User: The target is the PAN domain of Arabidopsis thaliana EP1-like glycoprotein 2.

Target sequence: CSGVKGKTVNYYKIVGVEHFTGPYVNDGQGPTSVNDCKAKCDRDCKCLGYFYKEKDKKCLLAPLLGTLIKDANTSSVAYIKY

Starting minibinder: GALTYEEIDAVAEMAENADESLKYPLYEIVAILTQFHKLAGTGIASVEEELKKLKKFREENGSLKELIEILEKKIKEYN

Predicted complex (target, then binder):
């Protein structure tokens, strides 16, 4: 993928967003970390952003960013890759 | 001119400083603009598919309609 020409991968950090609508890939069943979630999105050129759910230790990778869904408690964070 | 990350960063900064009524619509614009910027490096079929997604997003967020039309025009100029 042309988006990985050895450049640093950066993210817009958006507090208070549960997720963007659209399909996404669940990283499976085991515990994971936010750093592992970021690394998976960094390596996947189809990944446009990720959402990490600390309570569940769940990583969600988004190949499409649709409508923004706010987190009523403003505790969730979404990351948009750029 | 072409869409740059400086322009996207400006919208993201506006979103960070905005009231809640505007903050999250502006972050949706950031998501759209970032997807447009990534389209610049893809083929025509891929660009058309992403444009369909952005047009659907525009229909759901009518207040952002004119900005999306400007971005679609810029993508055509790039091709």

Model: All structures and binding effects here are computed, and would take experiments to confirm.

User: Classify the effect of the binder replacement p.Glu60Thr on binding as increased, decreased, or unchanged.

Model: Increased, in the prediction. Position 60 lies in the binder's helix 3, where neither glutamate nor threonine keeps contact with the target, so the contacts don't explain the gain. This design becomes the template, the best so far and the basis for further replacements.

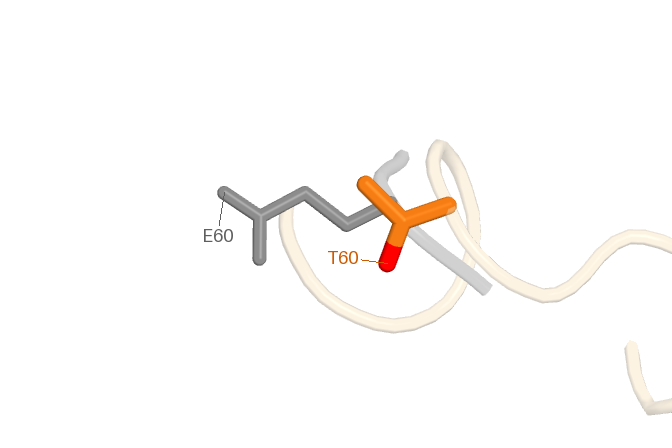
The p.Glu60Thr site with the old binder overlaid on the new pose, old side chain gray and new orange; target residues, otherwise blue, are too distant to appear. Here and below, any dashes link polar atoms that lie close in one sampled model; the text counts only contacts that most of the models share.

User: Describe the change in predicted affinity resulting from p.Tyr24Met.

Model: Predicted affinity falls. Tyr24, in helix 2, rests against the target's Ile14, Val17, Leu68 and Lys70 and hydrogen-bonds to its Val15 backbone. The methionine design has no reliable docking arrangement, suggesting that this template depends on the ring or its hydroxyl. Tyr24 stays.

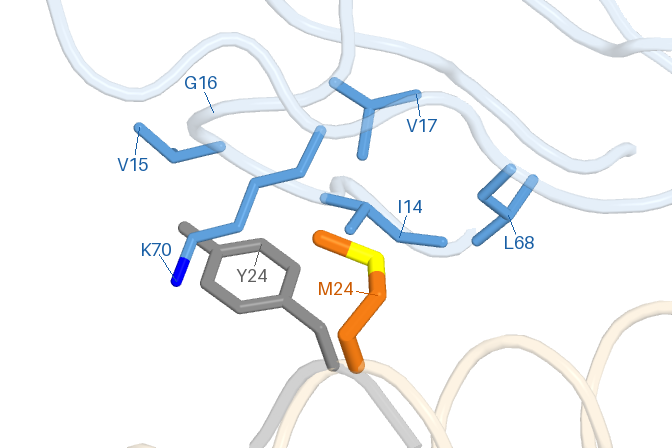
The p.Tyr24Met site with target residues Ile14, Val15, Val17, Leu68 and Lys70.

User: Does p.Gln35Leu leave binding unchanged?

Model: No, predicted binding drops sharply. Gln35, in helix 2, touches target Leu48 and hydrogen-bonds to the backbone of target Leu65. Leucine's side chain cannot make that bond, which may be why the binder's placement becomes uncertain. The template keeps glutamine.

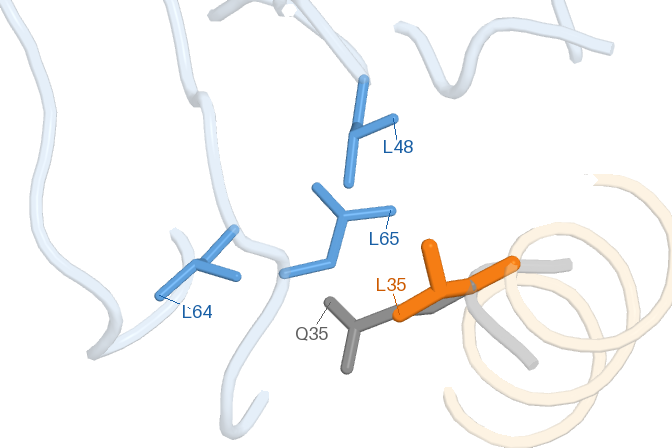
The p.Gln35Leu site with target residues Leu48, Leu64 and Leu65.

User: How would p.Thr34Gly change the interaction with the target?

Model: It is predicted to weaken it greatly. Thr34, in helix 2, sits against target Ile80, and no dependable complex emerges with glycine. Removing the side chain probably costs that packing and may loosen the helix. Thr34 is retained.

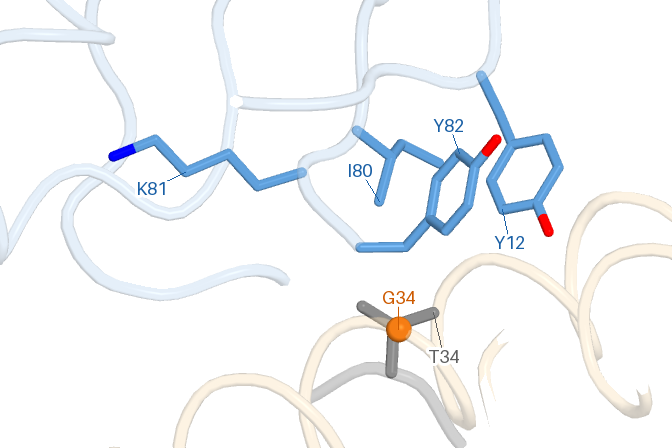
The p.Thr34Gly site with target residues Tyr12, Ile80, Lys81 and Tyr82.

User: Classify the effect of p.Tyr24Gln + p.Tyr27Met + p.Gln35Trp on binding.

Model: Greatly decreased, as modelled. In the template's helix 2, both tyrosines meet target Ile14, while Tyr24 and Gln35 bond to the target's backbone. The new design cannot be placed with confidence. Losing two rings and adding bulk at 35 could each hurt, but their effects aren't separable. The template stands.

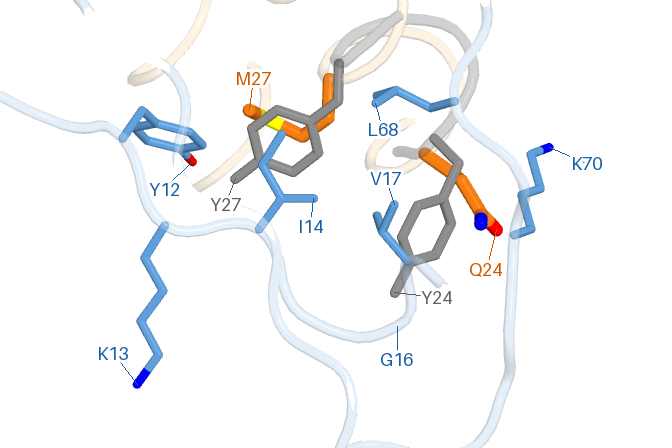
The p.Tyr24Gln + p.Tyr27Met sites with target residues including Ile14, Val17, Leu68 and Lys70.

User: Describe the change in predicted affinity from p.Lys53Arg.

Model: Predicted affinity rises slightly. Lys53, in helix 3, only grazes target Leu65. Arginine hydrogen-bonds to the backbone of target Leu65 and Gly66 and lies against Gly66. Its guanidinium group offers several donors, which plausibly suits this loop. This design is the new template.

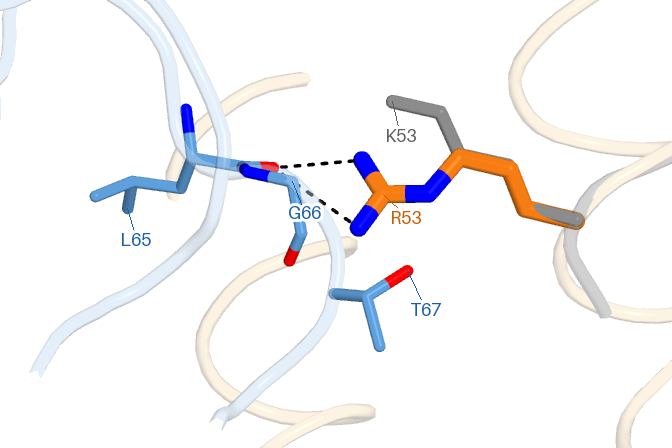
The p.Lys53Arg site with target residues Leu65, Gly66 and Thr67.

User: Does p.Tyr24Gln alone leave binding unchanged?

Model: No, computed binding goes down steeply, and the bound arrangement is unreliable. Glutamine can form hydrogen bonds, but is probably a poor substitute for a ring against the target's nonpolar Ile14, Val17 and Leu68. That would fit the smaller loss with the more hydrophobic methionine. The template is unchanged.

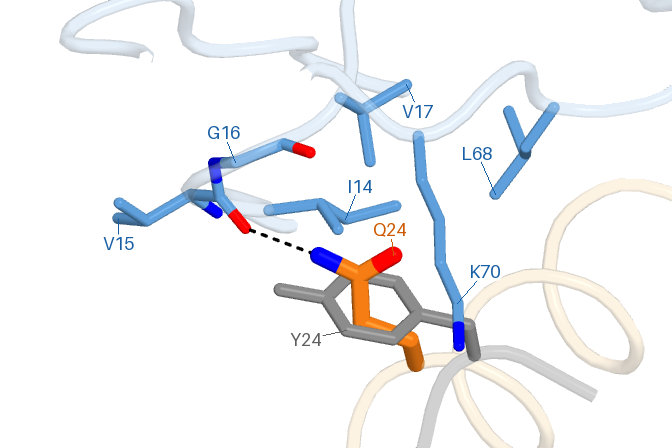
The p.Tyr24Gln site with target residues Ile14, Val15, Val17, Leu68 and Lys70.

User: How would p.Ala12Phe + p.Glu28Asn + p.Gly41Glu change the interaction?

Model: It is expected to strengthen it slightly. In helix 1, Phe12 meets target Tyr12 as alanine does, but offers an aromatic surface. In helix 2, Asn28 keeps glutamate's packing and backbone bond with target Leu68 while losing target Thr67. Position 41 has no lasting contact either way, though glutamate generally favors helices more than glycine does.

Elsewhere, binder Gln35 and Lys38 gain packing against target Leu65 and Tyr82, respectively, while binder Ala31 and Arg53 lose some. No single replacement can be credited, and all three enter the template.

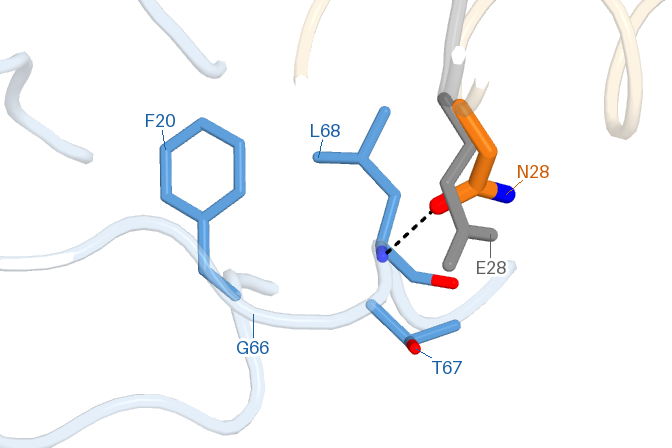
The p.Glu28Asn site with target residues Phe20, Gly66, Thr67 and Leu68.

User: Classify the effect of p.Leu39Met on binding.

Model: Essentially unchanged, by prediction. Leu39, in helix 2, skims target Leu48, whereas methionine skims target Leu64, apparently trading one marginal contact for another. Leucine stays in the template.

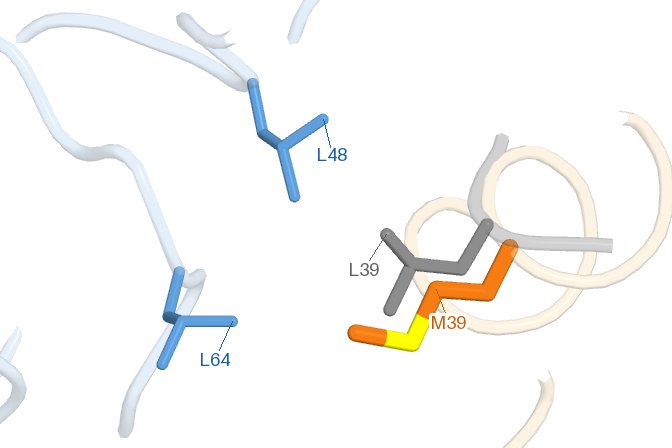
The p.Leu39Met site with target residues Leu48 and Leu64.

User: Describe the change in predicted affinity from p.Phe12Lys + p.Asn28Asp + p.Ala31Ser + p.Lys38Arg.

Model: Predicted affinity falls slightly. Binder Lys12 still meets target Tyr12 and adds a bond to the target's Lys13 backbone. In helix 2, Asp28 keeps the backbone bond to target Leu68 but shifts its packing to Thr67, and Ser31 leans on that leucine, where alanine has only faint contacts. Arg38 loses target Leu48 and puts its positive charge near target Lys81. Repulsion may contribute, as may binder Arg53 losing its bond to target Gly66, but no cause is isolated. None is carried forward.

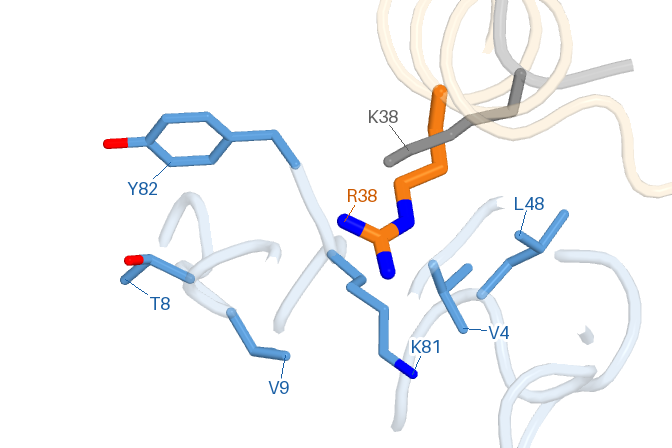
The p.Lys38Arg site with target residues including Leu48, Lys81 and Tyr82.

User: Does p.Ile8Val + p.Glu16Asn + p.Asp19Pro + p.Tyr24Met leave binding unchanged?

Model: Yes, predicted binding is about the same. In helix 1, Val8 preserves contact with target Tyr12, and Asn16 gives up a faint touch on target Lys13. Loop position 19 stays off the interface. In this template Tyr24 packs only against target Lys70, while Met24 also reaches Val17 and Leu68. Methionine's earlier cost therefore seems to depend on the surrounding sequence, or is offset here. The template stays as it is.

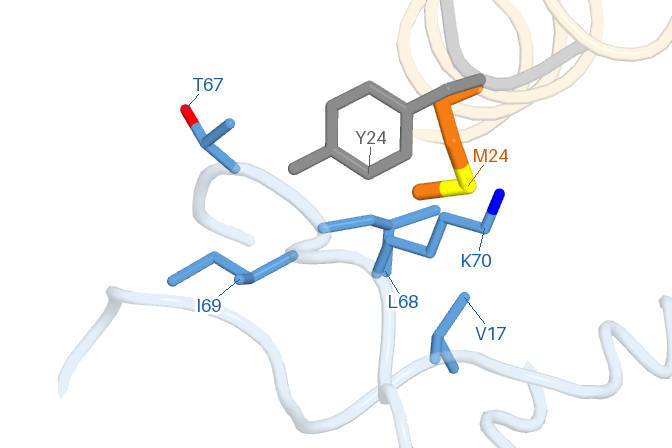
The p.Tyr24Met site with target residues including Val17, Leu68 and Lys70.

User: How would p.Glu20His change the interaction?

Model: It likely wouldn't change it, according to the prediction. Glu20, in helix 2, forms a salt bridge with target Lys70. Histidine hydrogen-bonds to and rests against that lysine, seemingly an even exchange. Glu20 remains.

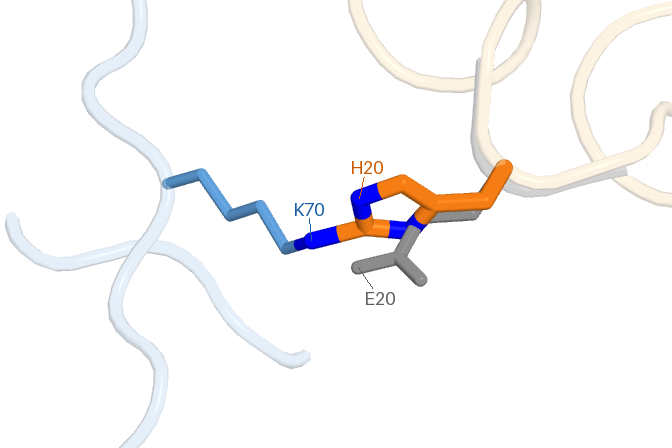
The p.Glu20His site with target residue Lys70.

User: Classify the effect of p.Thr42Met on binding.

Model: Increased, as computed. Thr42, in helix 2, has no persistent target contact, while the longer methionine just reaches target Cys45 and Leu48. Extra nonpolar coverage may help, though such light contact is a thin explanation, and binder Arg53 loses its bond to target Gly66. Met42 joins the template.

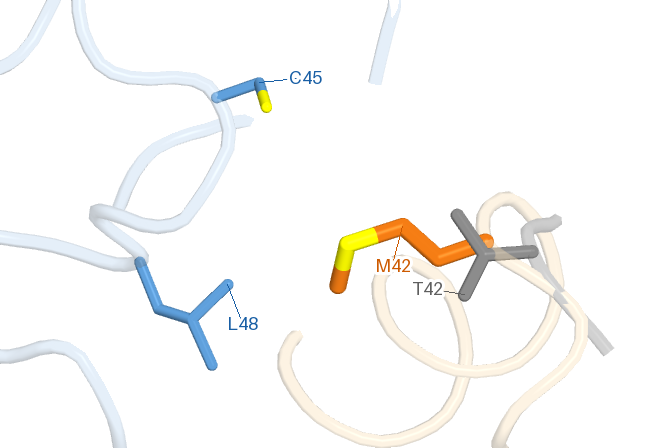
The p.Thr42Met site with target residues Cys45 and Leu48.

User: Describe the change in predicted affinity from p.Asp9Met.

Model: Predicted affinity holds steady. Asp9, in helix 1, hydrogen-bonds to target Tyr12, whereas methionine nestles against target Tyr12 and Tyr82. The packing may roughly repay the lost bond. The template keeps Asp9.

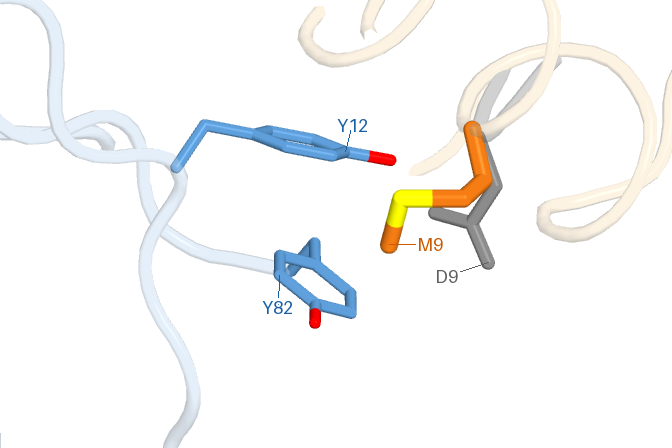
The p.Asp9Met site with target residues Tyr12 and Tyr82.

User: Does p.Glu16Gln + p.Asp19Pro + p.Val47Lys + p.Phe57Ile leave binding unchanged?

Model: No, predicted binding goes up. Position 16 is in helix 1, 19 in a loop, and 47 and 57 in helix 3, and none holds a target contact before or after. Binder Ala31 regains target Leu65, while binder Tyr24 loses its bond to target Val15 and binder Lys38 its packing against target Lys81. These shifts don't explain the gain, which might come through the binder's own fold. All four pass into the template.

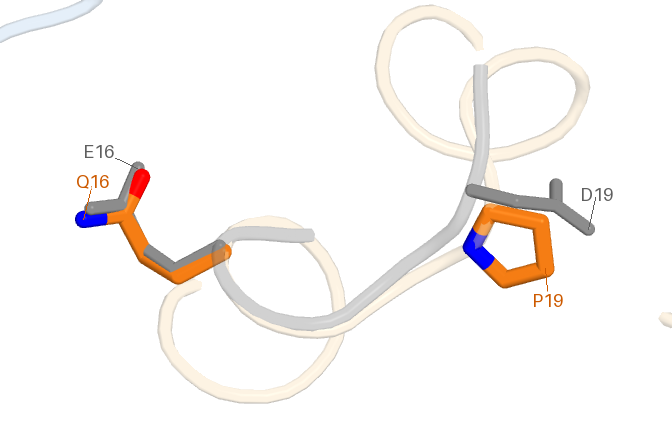
The p.Glu16Gln + p.Asp19Pro sites, with no target residue near enough to draw.

User: Which design is best overall, and what does this target want from a binder?

Model: The current template is best, with far better predicted binding than the start. It carries p.Ala12Phe + p.Glu16Gln + p.Asp19Pro + p.Glu28Asn + p.Gly41Glu + p.Thr42Met + p.Val47Lys + p.Lys53Arg + p.Phe57Ile + p.Glu60Thr.

Its sequence: GALTYEEIDAVFEMAQNAPESLKYPLYNIVAILTQFHKLAEMGIASKEEELKRLKKIRETNGSLKELIEILEKKIKEYN

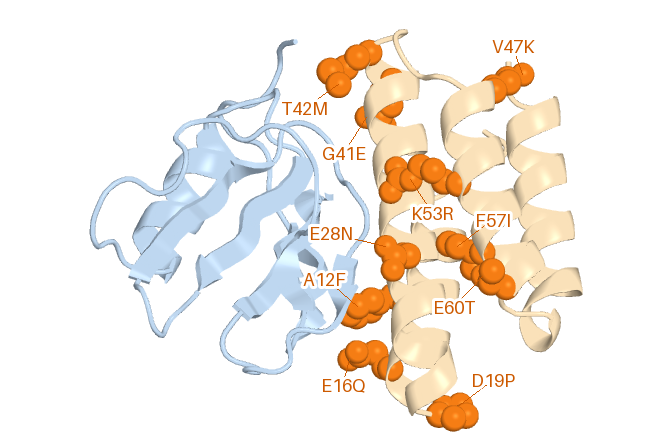
The final complex, target pale blue and binder pale orange, with side chains that differ from the start as orange spheres.

The predictions favor a binder that covers the target's nonpolar strand residues and hydrogen-bonds to its backbone around Leu65 to Leu68. Helix 2 carries most of the interface: tyrosine at 24 and 27 against target Val17 and Ile14, a polar side chain at 28 for the Leu68 backbone, threonine at 34 against Ile80, and glutamine at 35 for the Leu65 backbone. Binder positions 8, 12 and 30 supply nonpolar packing around target Tyr12, while 9 and 20 tolerate other chemistry.

They also favor methionine at 42, threonine at 60 and, slightly, arginine at 53. They argue against glutamine at 24, glycine at 34 and leucine at 35, and suggest caution with methionine at 24 and, less certainly, arginine at 38 beside target Lys81.